Editing a minibinder against adenine phosphoribosyltransferase

The starting design was a 66-residue minibinder that rested two helices and a short strand against adenine phosphoribosyltransferase from aphids (Aphidomorpha). Nothing here was measured in an experiment: the structures and the effects on binding are all computed predictions.

Target sequence: MASTIPLEDNINMLQQYVEYFPDFPKPGILYKDVLSLLSHIDGIKLLEKILKQISDQLRGKVDCIAMLETRGFIFAPILALQLNVPCIPVSKKGNLPGPVIEMSYILEYGEGILTVQLNSITKGQKIFIVDDFLATGGTLEAASKLIEKAGGEIIQGLVLMEKLELEGRKRLNFPMISLMSE

Starting binder: SDDAAYANLSFEQIREILHAARRELLREFRAGLITRRELIDLFAAHIAFLERLNGVIIDMEFTEYY

Predicted structure:
């Protein structure tokens, strides 16, 4: 009958693979390294199972996954295979070949320019957006505006970790799935 | 208020304003004049104000190590 471990229990088990590094990259920061799960085959298998459970909830609702450079690239293809949809990169200017559509935003120490390849998104396409971390929400907001400029409609997104205190969700006009929070 | 003084700014001007605002908010927080919740909210409000007036997106956060 029902032998599947619930999604919430699988997510709770994922926590054991997150490593903590004090004073990185600067003194006073406690860095949560969510990518440490990738160094453990059981962590990778657990992530795949979690993404499968999420994909079952998304079936029929998503046409394409937009994956943010670089850490979103690690997880998006797994979800794409499970949903049987393509995924496309959202990358910094200069990192994608051919003509691109651009979106500028302001960073701590410079200008950010996100790009997506021209014609990689079909008008009206239902887009699921993936990244590793949601903090202020600025990069995800910029990516969402870029995707909309390209003609896509963002229906939902997923991150591995969210910093709840910053309330970055409030900047986004679409729901986010956050596997872990801090 | 004089919103016109804060419109049509370059990215660098916006960044300079936000760095100055963050420095002042951090000083107030460390002096016990505002809470951590207030620090985060006030900085976010500065960002939202400048985003609205200049039609830009800003990805800066409060950090304790500045």
């Amino acid at each position: 009958m029902a032998s599947t471990i619930p999604l919430e229990d699988n997510i709770n088990m994922l926590q054991q693979y997150v490593e903590y590094f004090p004073d990185f990259p600067k003194p006073g920061i406690l860095y949560k390294d969510v990518l440490s799960l990738l160094s453990h085959i059981d962590g990778i298998k657990l992530l795949e199972k979690i993404l499968k459970q999420i994909s079952d909830q998304l079936r029929g609702k998503v046409d394409c996954i937009a994956m943010l450079e670089t850490r979103g690239f690690i997880f998006a293809p797994i979800l794409a295979l499970q949903l049987n949809v393509p995924c496309i990169p959202v990358s910094k200017k200069g990192n994608l070949p051919g003509p691109v559509i651009e979106m500028s935003y302001i960073l701590e120490y410079g200008e950010g320019i996100l790009t997506v390849q021209l014609n990689s998104i079909t008008k009206g396409q239902k887009i699921f957006i993936v990244d590793d971390f949601l903090a202020t929400g600025g990069t995800l907001e910029a990516a969402s505006k870029l995707i909309e400029k390209a003609g896509g409609e963002i229906i939902q997104g997923l991150v591995l970790m969210e910093k709840l205190e910053l309330e970055g969700r409030k900047r986004l006009n679409f729901p986010m799935i956050s596997l872990m929070s801090e | 208020s004089d919103d016109a003084a804060y419109a049509n700014l370059s990215f660098e001007q916006i960044r300079e304003i936000l760095h100055a605002a963050r420095r002042e908010l951090l000083r107030e927080f460390r002096a016990g004049l505002i809470t951590r919740r207030e620090l985060i909210d006030l900085f976010a409000a500065h960002i939202a104000f400048l985003e609205r007036l200049n039609g830009v997106i800003i990805d800066m956060e409060f950090t304790e190590y500045y």

The binder's strand, residues 57 to 59, paired with the target through backbone hydrogen bonds to I106. Its second helix lay along target residues 104 to 111. Its third helix reached the target's acidic E165 and E167 and, farther along, E141 and R171. A script chose the edits, applying each step to the best design so far, called the parent sequence.

Step 1. I57L changed a binder strand residue that nestled against target Y105, E141, A142 and K145. Compared with the parent sequence, it produced far looser predicted binding. The variant had no reliable placement on the target and was dropped. Leucine is the same size as isoleucine, so shape probably mattered, perhaps along with isoleucine's greater preference for strands.

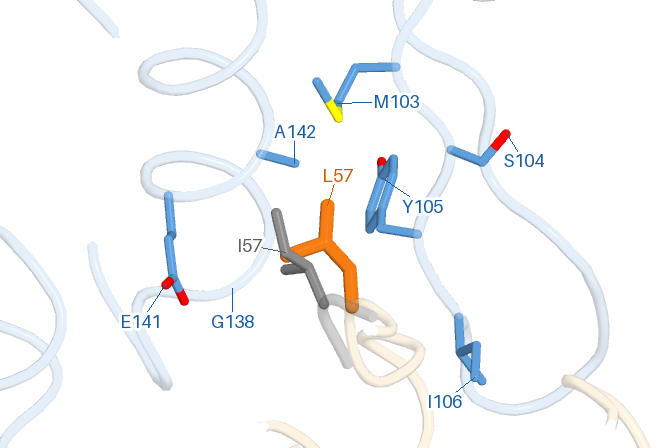
I57L laid onto the earlier design's pose, with the old side chain in gray, the new one in orange, and target residues including Y105, E141 and A142 in blue. Dashes in these pictures mark polar contacts in a single prediction; a bond that most other predictions lack is treated as absent in the text.

Step 2. R15V and D59L came together. Binder R15 had hydrogen-bonded to the backbone of target L107 and G110, and binder D59 to target T136 and T139. Once both edits were made, the binder was expected to grip far more loosely than the parent sequence. No convincing complex emerged. Neither greasy side chain can form those hydrogen bonds, a plausible cause, though the blame cannot be divided between them.

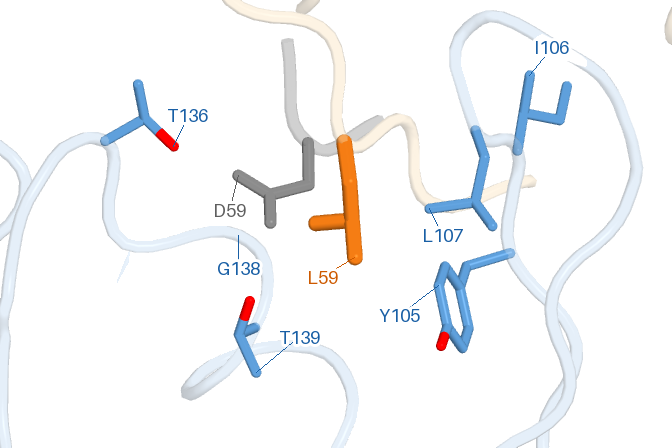
D59L with target Y105, T136, G138 and T139.

Step 3. D59M changed only that aspartate, which had also rested against target Y105 and G138. With methionine in place, predicted binding fell, and the parent sequence stayed. The bound arrangement was again uncertain. Methionine is flexible, but it probably could not stand in for a short carboxylate accepting hydrogen bonds from the target's threonines.

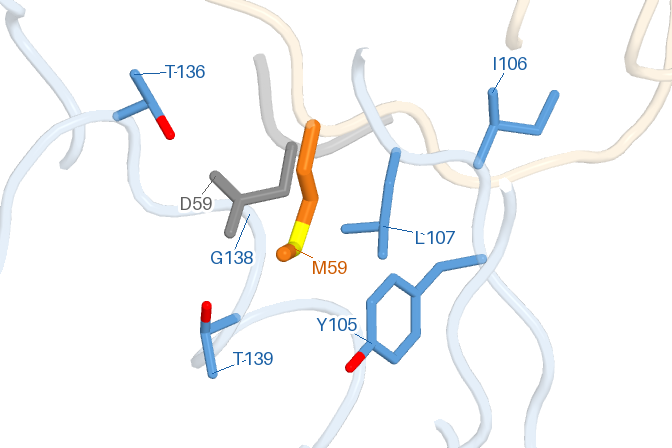
D59M beside target Y105, T136 and T139.

Step 4. F11H replaced a phenylalanine in the binder's second helix that leaned on target S104, I106 and E111. The mutant was predicted to bind more avidly than the parent sequence, and it was carried forward. Histidine kept the contacts with I106 and E111 and added a hydrogen bond to E111, while binder R15 gained a salt bridge to the same glutamate. A polar ring seems to have suited this partly charged surface better than a hydrocarbon one.

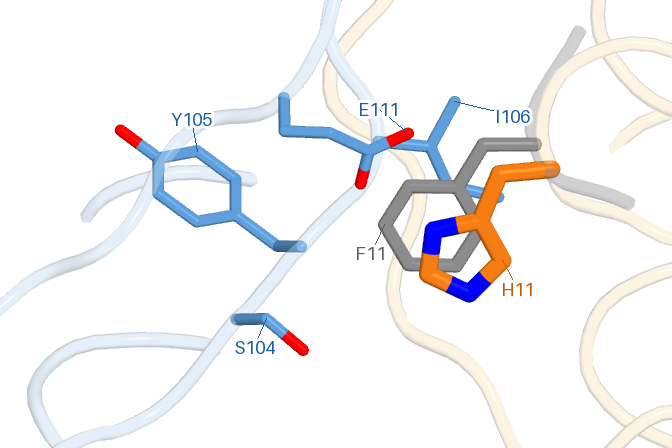
F11H with target S104, Y105, I106 and E111.

Step 5. H19E was paired with E51D. Binder H19 had touched target Y109 and hydrogen-bonded to the backbone of E108, while binder E51 formed a salt bridge with target R171, close to E141. Relative to the parent sequence, the pair gave much looser computed binding and was discarded. The binder found no dependable pose. A new negative charge near E108 may have been repelled, or the shorter aspartate may have fallen short of R171.

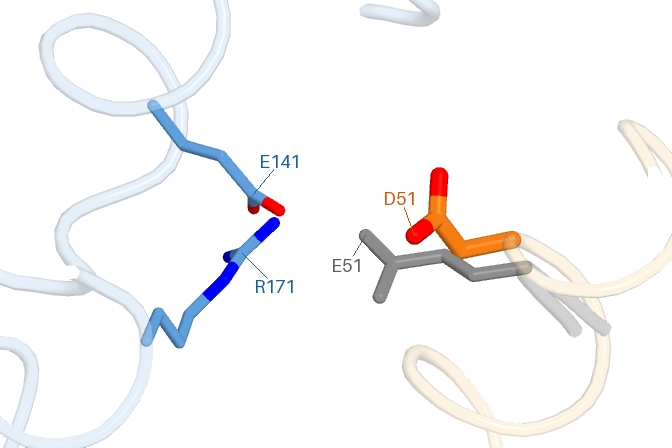
E51D laid onto the earlier design's pose, with target E141 and R171.

Step 6. D41R reversed the charge of a binder aspartate in the third helix that sat near the similarly charged target E167. After this edit, the binder was expected to hold on about as tightly as the parent sequence, which was retained. Arginine made a salt bridge with E167 but also approached the target's positive K170. Binder I40 gained contact with target L166, whereas binder R36 and R37 lost contacts with target E165, and binder D59 lost its bond to the backbone of target T139. The gains and losses may have cancelled.

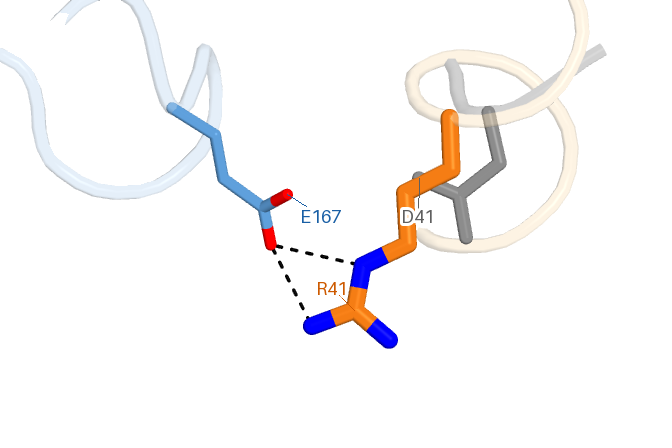
D41R beside target E167.

Step 7. I14Q and R37K altered both contacting helices. Binder I14 had lain against target I106, and binder R37 had hydrogen-bonded to the backbone of target E165. With the two in place, predicted binding fell sharply, and neither was kept. There was no trustworthy pose to inspect. Glutamine may have spoiled a hydrophobic contact, and lysine may have lacked arginine's reach, but neither was tried alone.

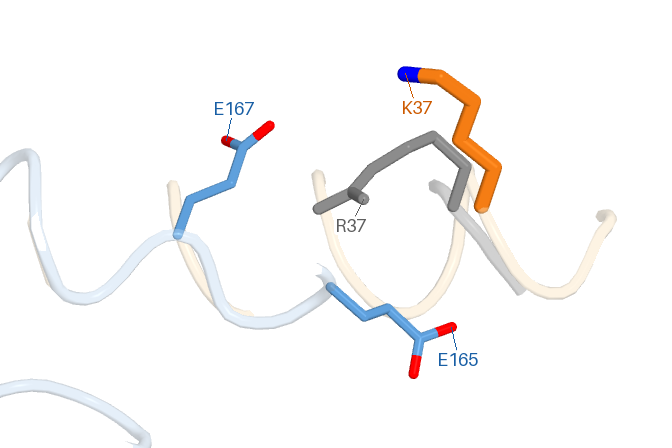
R37K laid onto the earlier design's pose, with target E165 and E167.

Step 8. D41H returned to the binder aspartate near target E167. This mutant was predicted to bind less avidly than the parent sequence and was set aside. Histidine only grazed E167. As in step 6, binder I40 gained contact with target L166 while binder R36 and R37 lost contacts with target E165. This time no new salt bridge offset the losses, which may explain the difference.

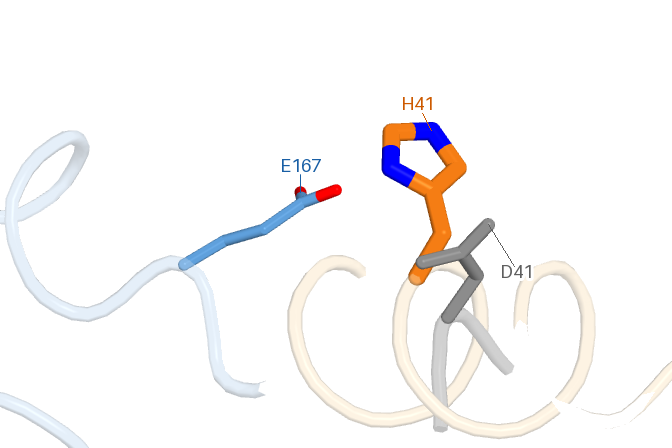
D41H beside target E167.

Step 9. E51R put a positive charge where the binder's glutamate had paired with target R171, near E141. Against the parent sequence, it produced far weaker modelled binding and was rejected. No well-defined complex resulted. Arginine could in principle pair with E141, but its bulk and its repulsion from R171 probably counted for more.

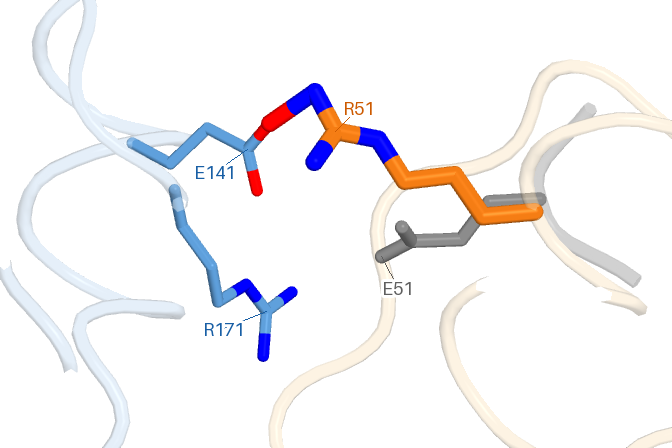
E51R with target E141 and R171.

Step 10. R15E arrived with Y66T. Binder R15 had touched target I106, hydrogen-bonded to the G110 backbone and formed a salt bridge with E111, while the binder's terminal Y66 merely brushed target I29. Once these edits were made, the predicted grip was far looser, and the parent sequence stood. The variant could not be placed with confidence. Turning the attraction to E111 into repulsion is the likelier cause, although Y66T cannot be excluded.

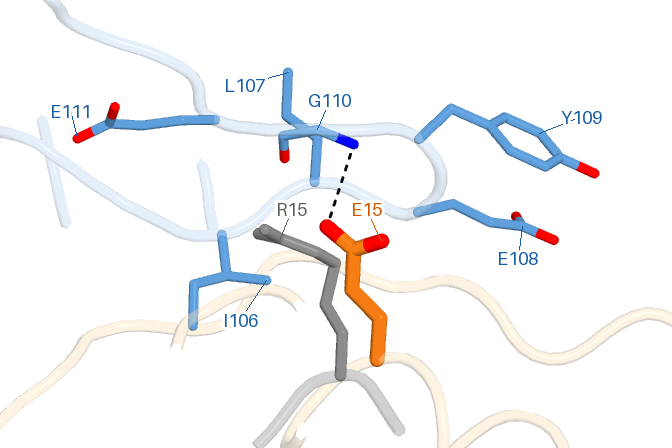
R15E alongside target residues I106 through E111.

Step 11. H19Y and D59H replaced the binder histidine beside target E108 and Y109 and the binder aspartate bonded to target T136 and T139. With both in place, computed binding dropped steeply, so they went no further. The pose was unresolved. Both new side chains are larger and may have crowded their sites. Step 3 makes the loss of D59 a reasonable suspect, without clearing H19Y.

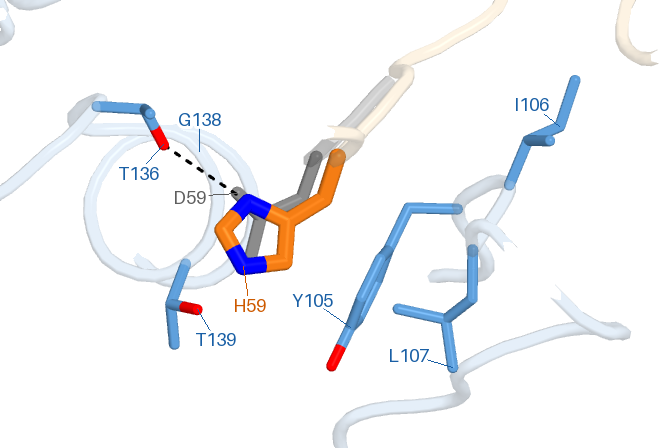
D59H with target Y105, T136, G138 and T139.

Step 12. R22K swapped the binder arginine that formed a salt bridge with target E108. The mutant was expected to bind more avidly than the parent sequence and took its place. Lysine preserved the bridge, and binder M60 gained contact with target L107. Meanwhile, binder R15 lost contact with target I106, and binder D59 lost its bond to the backbone of target T139. These mixed changes do not clearly explain the improvement.

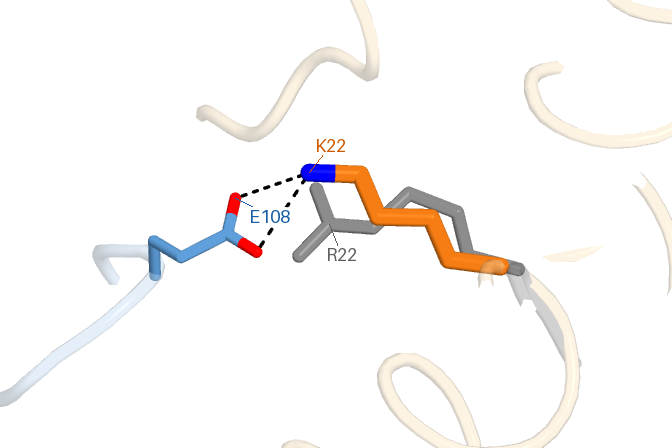
R22K beside target E108.

Step 13. R36V removed a binder arginine that lay against target E165 and formed a salt bridge with it. Compared with the parent sequence, it gave looser predicted binding and was not kept. Valine made no lasting contact with the target, presumably because it is short and has no charge to attract the glutamate.

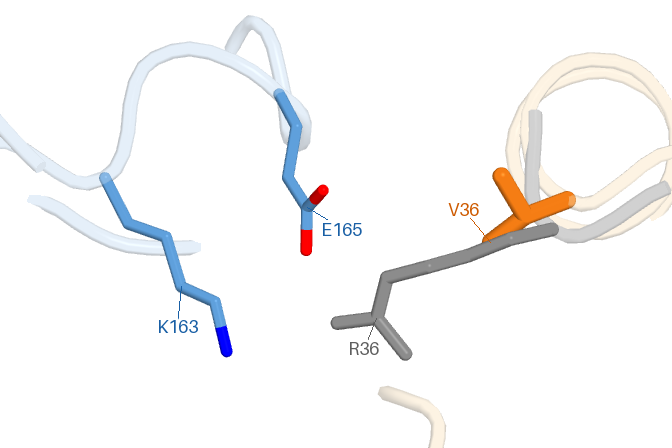
R36V with target K163 and E165.

Step 14. R36M replaced the same partner of target E165 with a longer neutral side chain. Once it was made, the binder was expected to grip more loosely than the parent sequence, so arginine stayed. Methionine also failed to engage the target steadily, although binder R15 picked up contacts with target L107 and E108. Together with step 13, this suggests that position 36 needed charge as well as length.

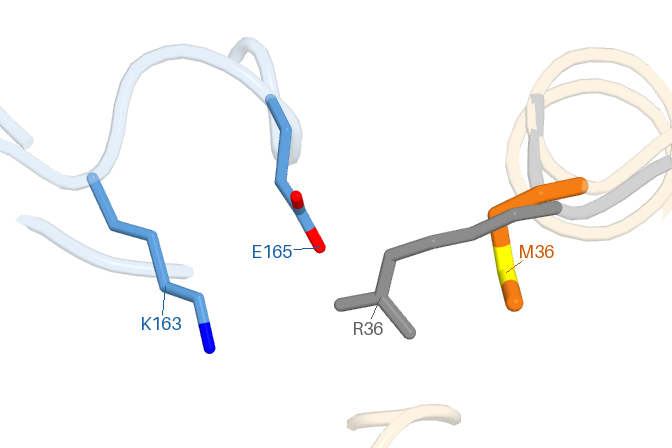
R36M with target K163 and E165.

Step 15. E51H revisited the binder glutamate that sat near target E141 and paired with R171. With histidine there, predicted binding fell a long way, and the edit was dropped. The ring scarcely reached E141, and the bridge to R171 was gone. Binder R36 also stopped lying against target E165, while binder Y65 gained contact with target I29. Histidine probably lacked the reach or geometry to bond with R171.

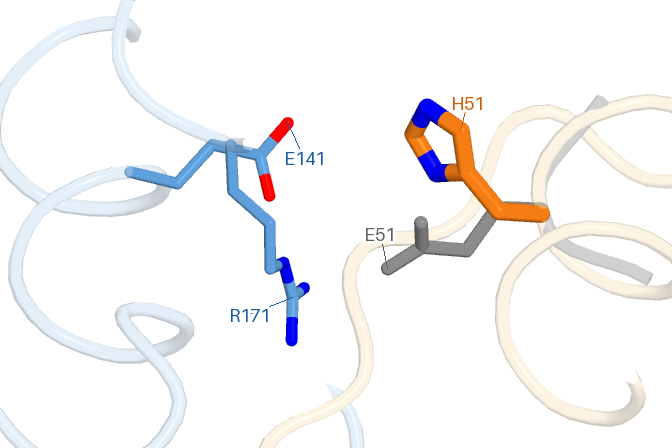
E51H with target E141 and R171.

Step 16. E51Q exchanged that same partner of target R171 for its neutral amide counterpart. The mutant was predicted to bind more avidly and became the new parent sequence. Glutamine held R171 through a hydrogen bond, and binder I57 gained contact with target M103. It likely succeeded by keeping glutamate's reach while shedding the repulsion from target E141, a combination that aspartate, arginine and histidine did not offer.

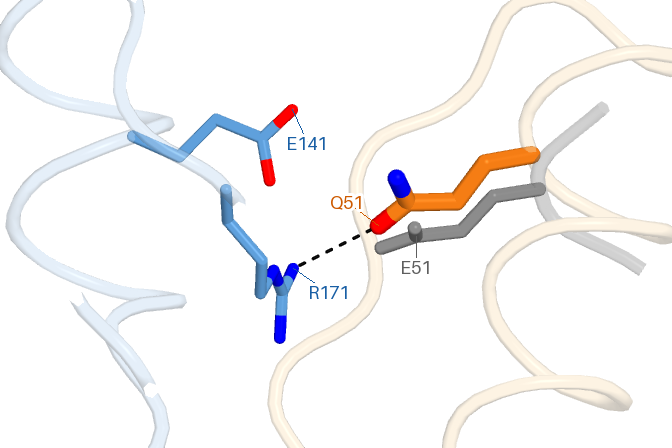
E51Q with target E141 and R171.

Step 17. L39G and D41R were made together in the binder's third helix. L39 had no persistent target contact, and D41 still sat near target E167. The pair produced tighter predicted binding than the parent sequence, and both were carried forward. R41 again formed a salt bridge with E167, close to target K170. Binder E61 gained contact with target L166, and binder R37 lost its bond to the backbone of target E165. D41R alone had made little difference in step 6, so the gain may have depended on L39G or on the edits adopted since. Glycine made no steady target contact, leaving its role unexplained.

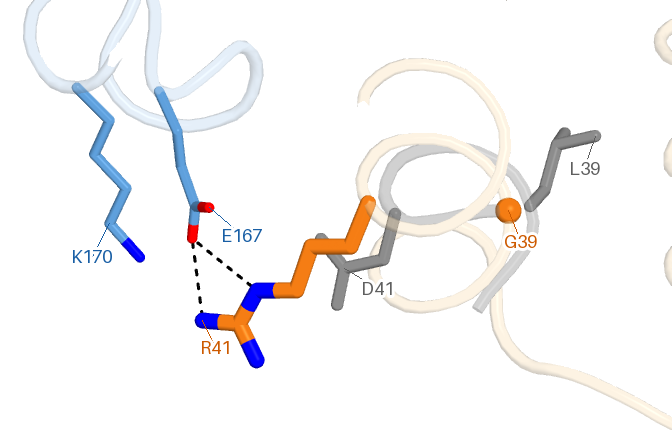
D41R and L39G, with target E167 and K170.

Step 18. K22N replaced the binder lysine that paired with target E108. After this edit, the binder was expected to grip far more loosely than the parent sequence, which was retained. Asparagine had no stable hold on the target, and binder H19 lost a hydrogen bond to E108, though binder D59 gained contact with target L107. Since arginine and lysine had both bridged to E108, a long, positive side chain appears to have mattered here.

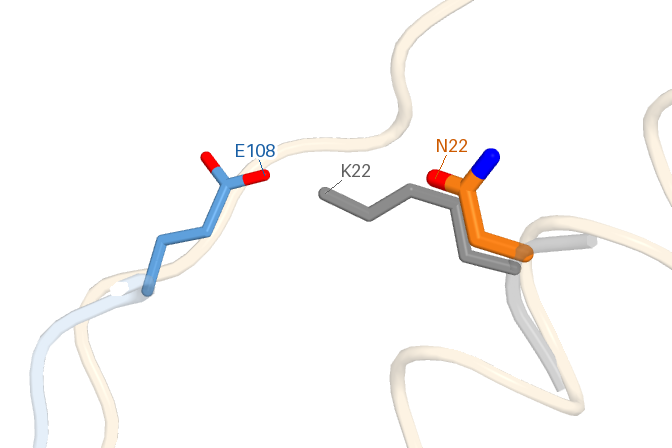
K22N beside target E108.

The best design was the one from step 17, carrying F11H, R22K, L39G, D41R and E51Q. It was predicted to bind far better than the starting design, and its interface was modelled with confidence.

Final binder: SDDAAYANLSHEQIREILHAAKRELLREFRAGLITRREGIRLFAAHIAFLQRLNGVIIDMEFTEYY

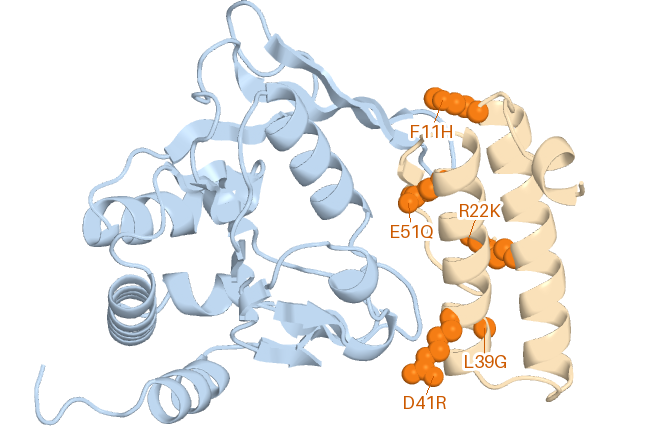
The whole final complex, with the target in pale blue, the binder in pale orange and the side chains that differ from the start as orange spheres.

For this target, the predictions favor a binder strand paired with the backbone of target I106, with isoleucine at binder position 57 and aspartate at 59 to meet target T136 and T139. Along the second helix, they favor a hydrogen-bonding histidine at 11 facing target E111, and a positive residue at 22, preferably lysine, facing target E108. The binder's hydrophobic I14, positive R15 and polar H19 also look worth keeping, though they were only changed alongside other residues.

On the third helix, the predictions favor arginine at 36 for target E165 and neutral glutamine at 51, which hydrogen-bonded to both target E141 and R171 in the final model. Arginine at 41 can pair with target E167, but it was part of a predicted gain only together with glycine at 39. The changes to avoid in the binder are leucine at 57, greasy or bulky replacements at 59, loss of positive charge at 22 or 36, and arginine or histidine at 51.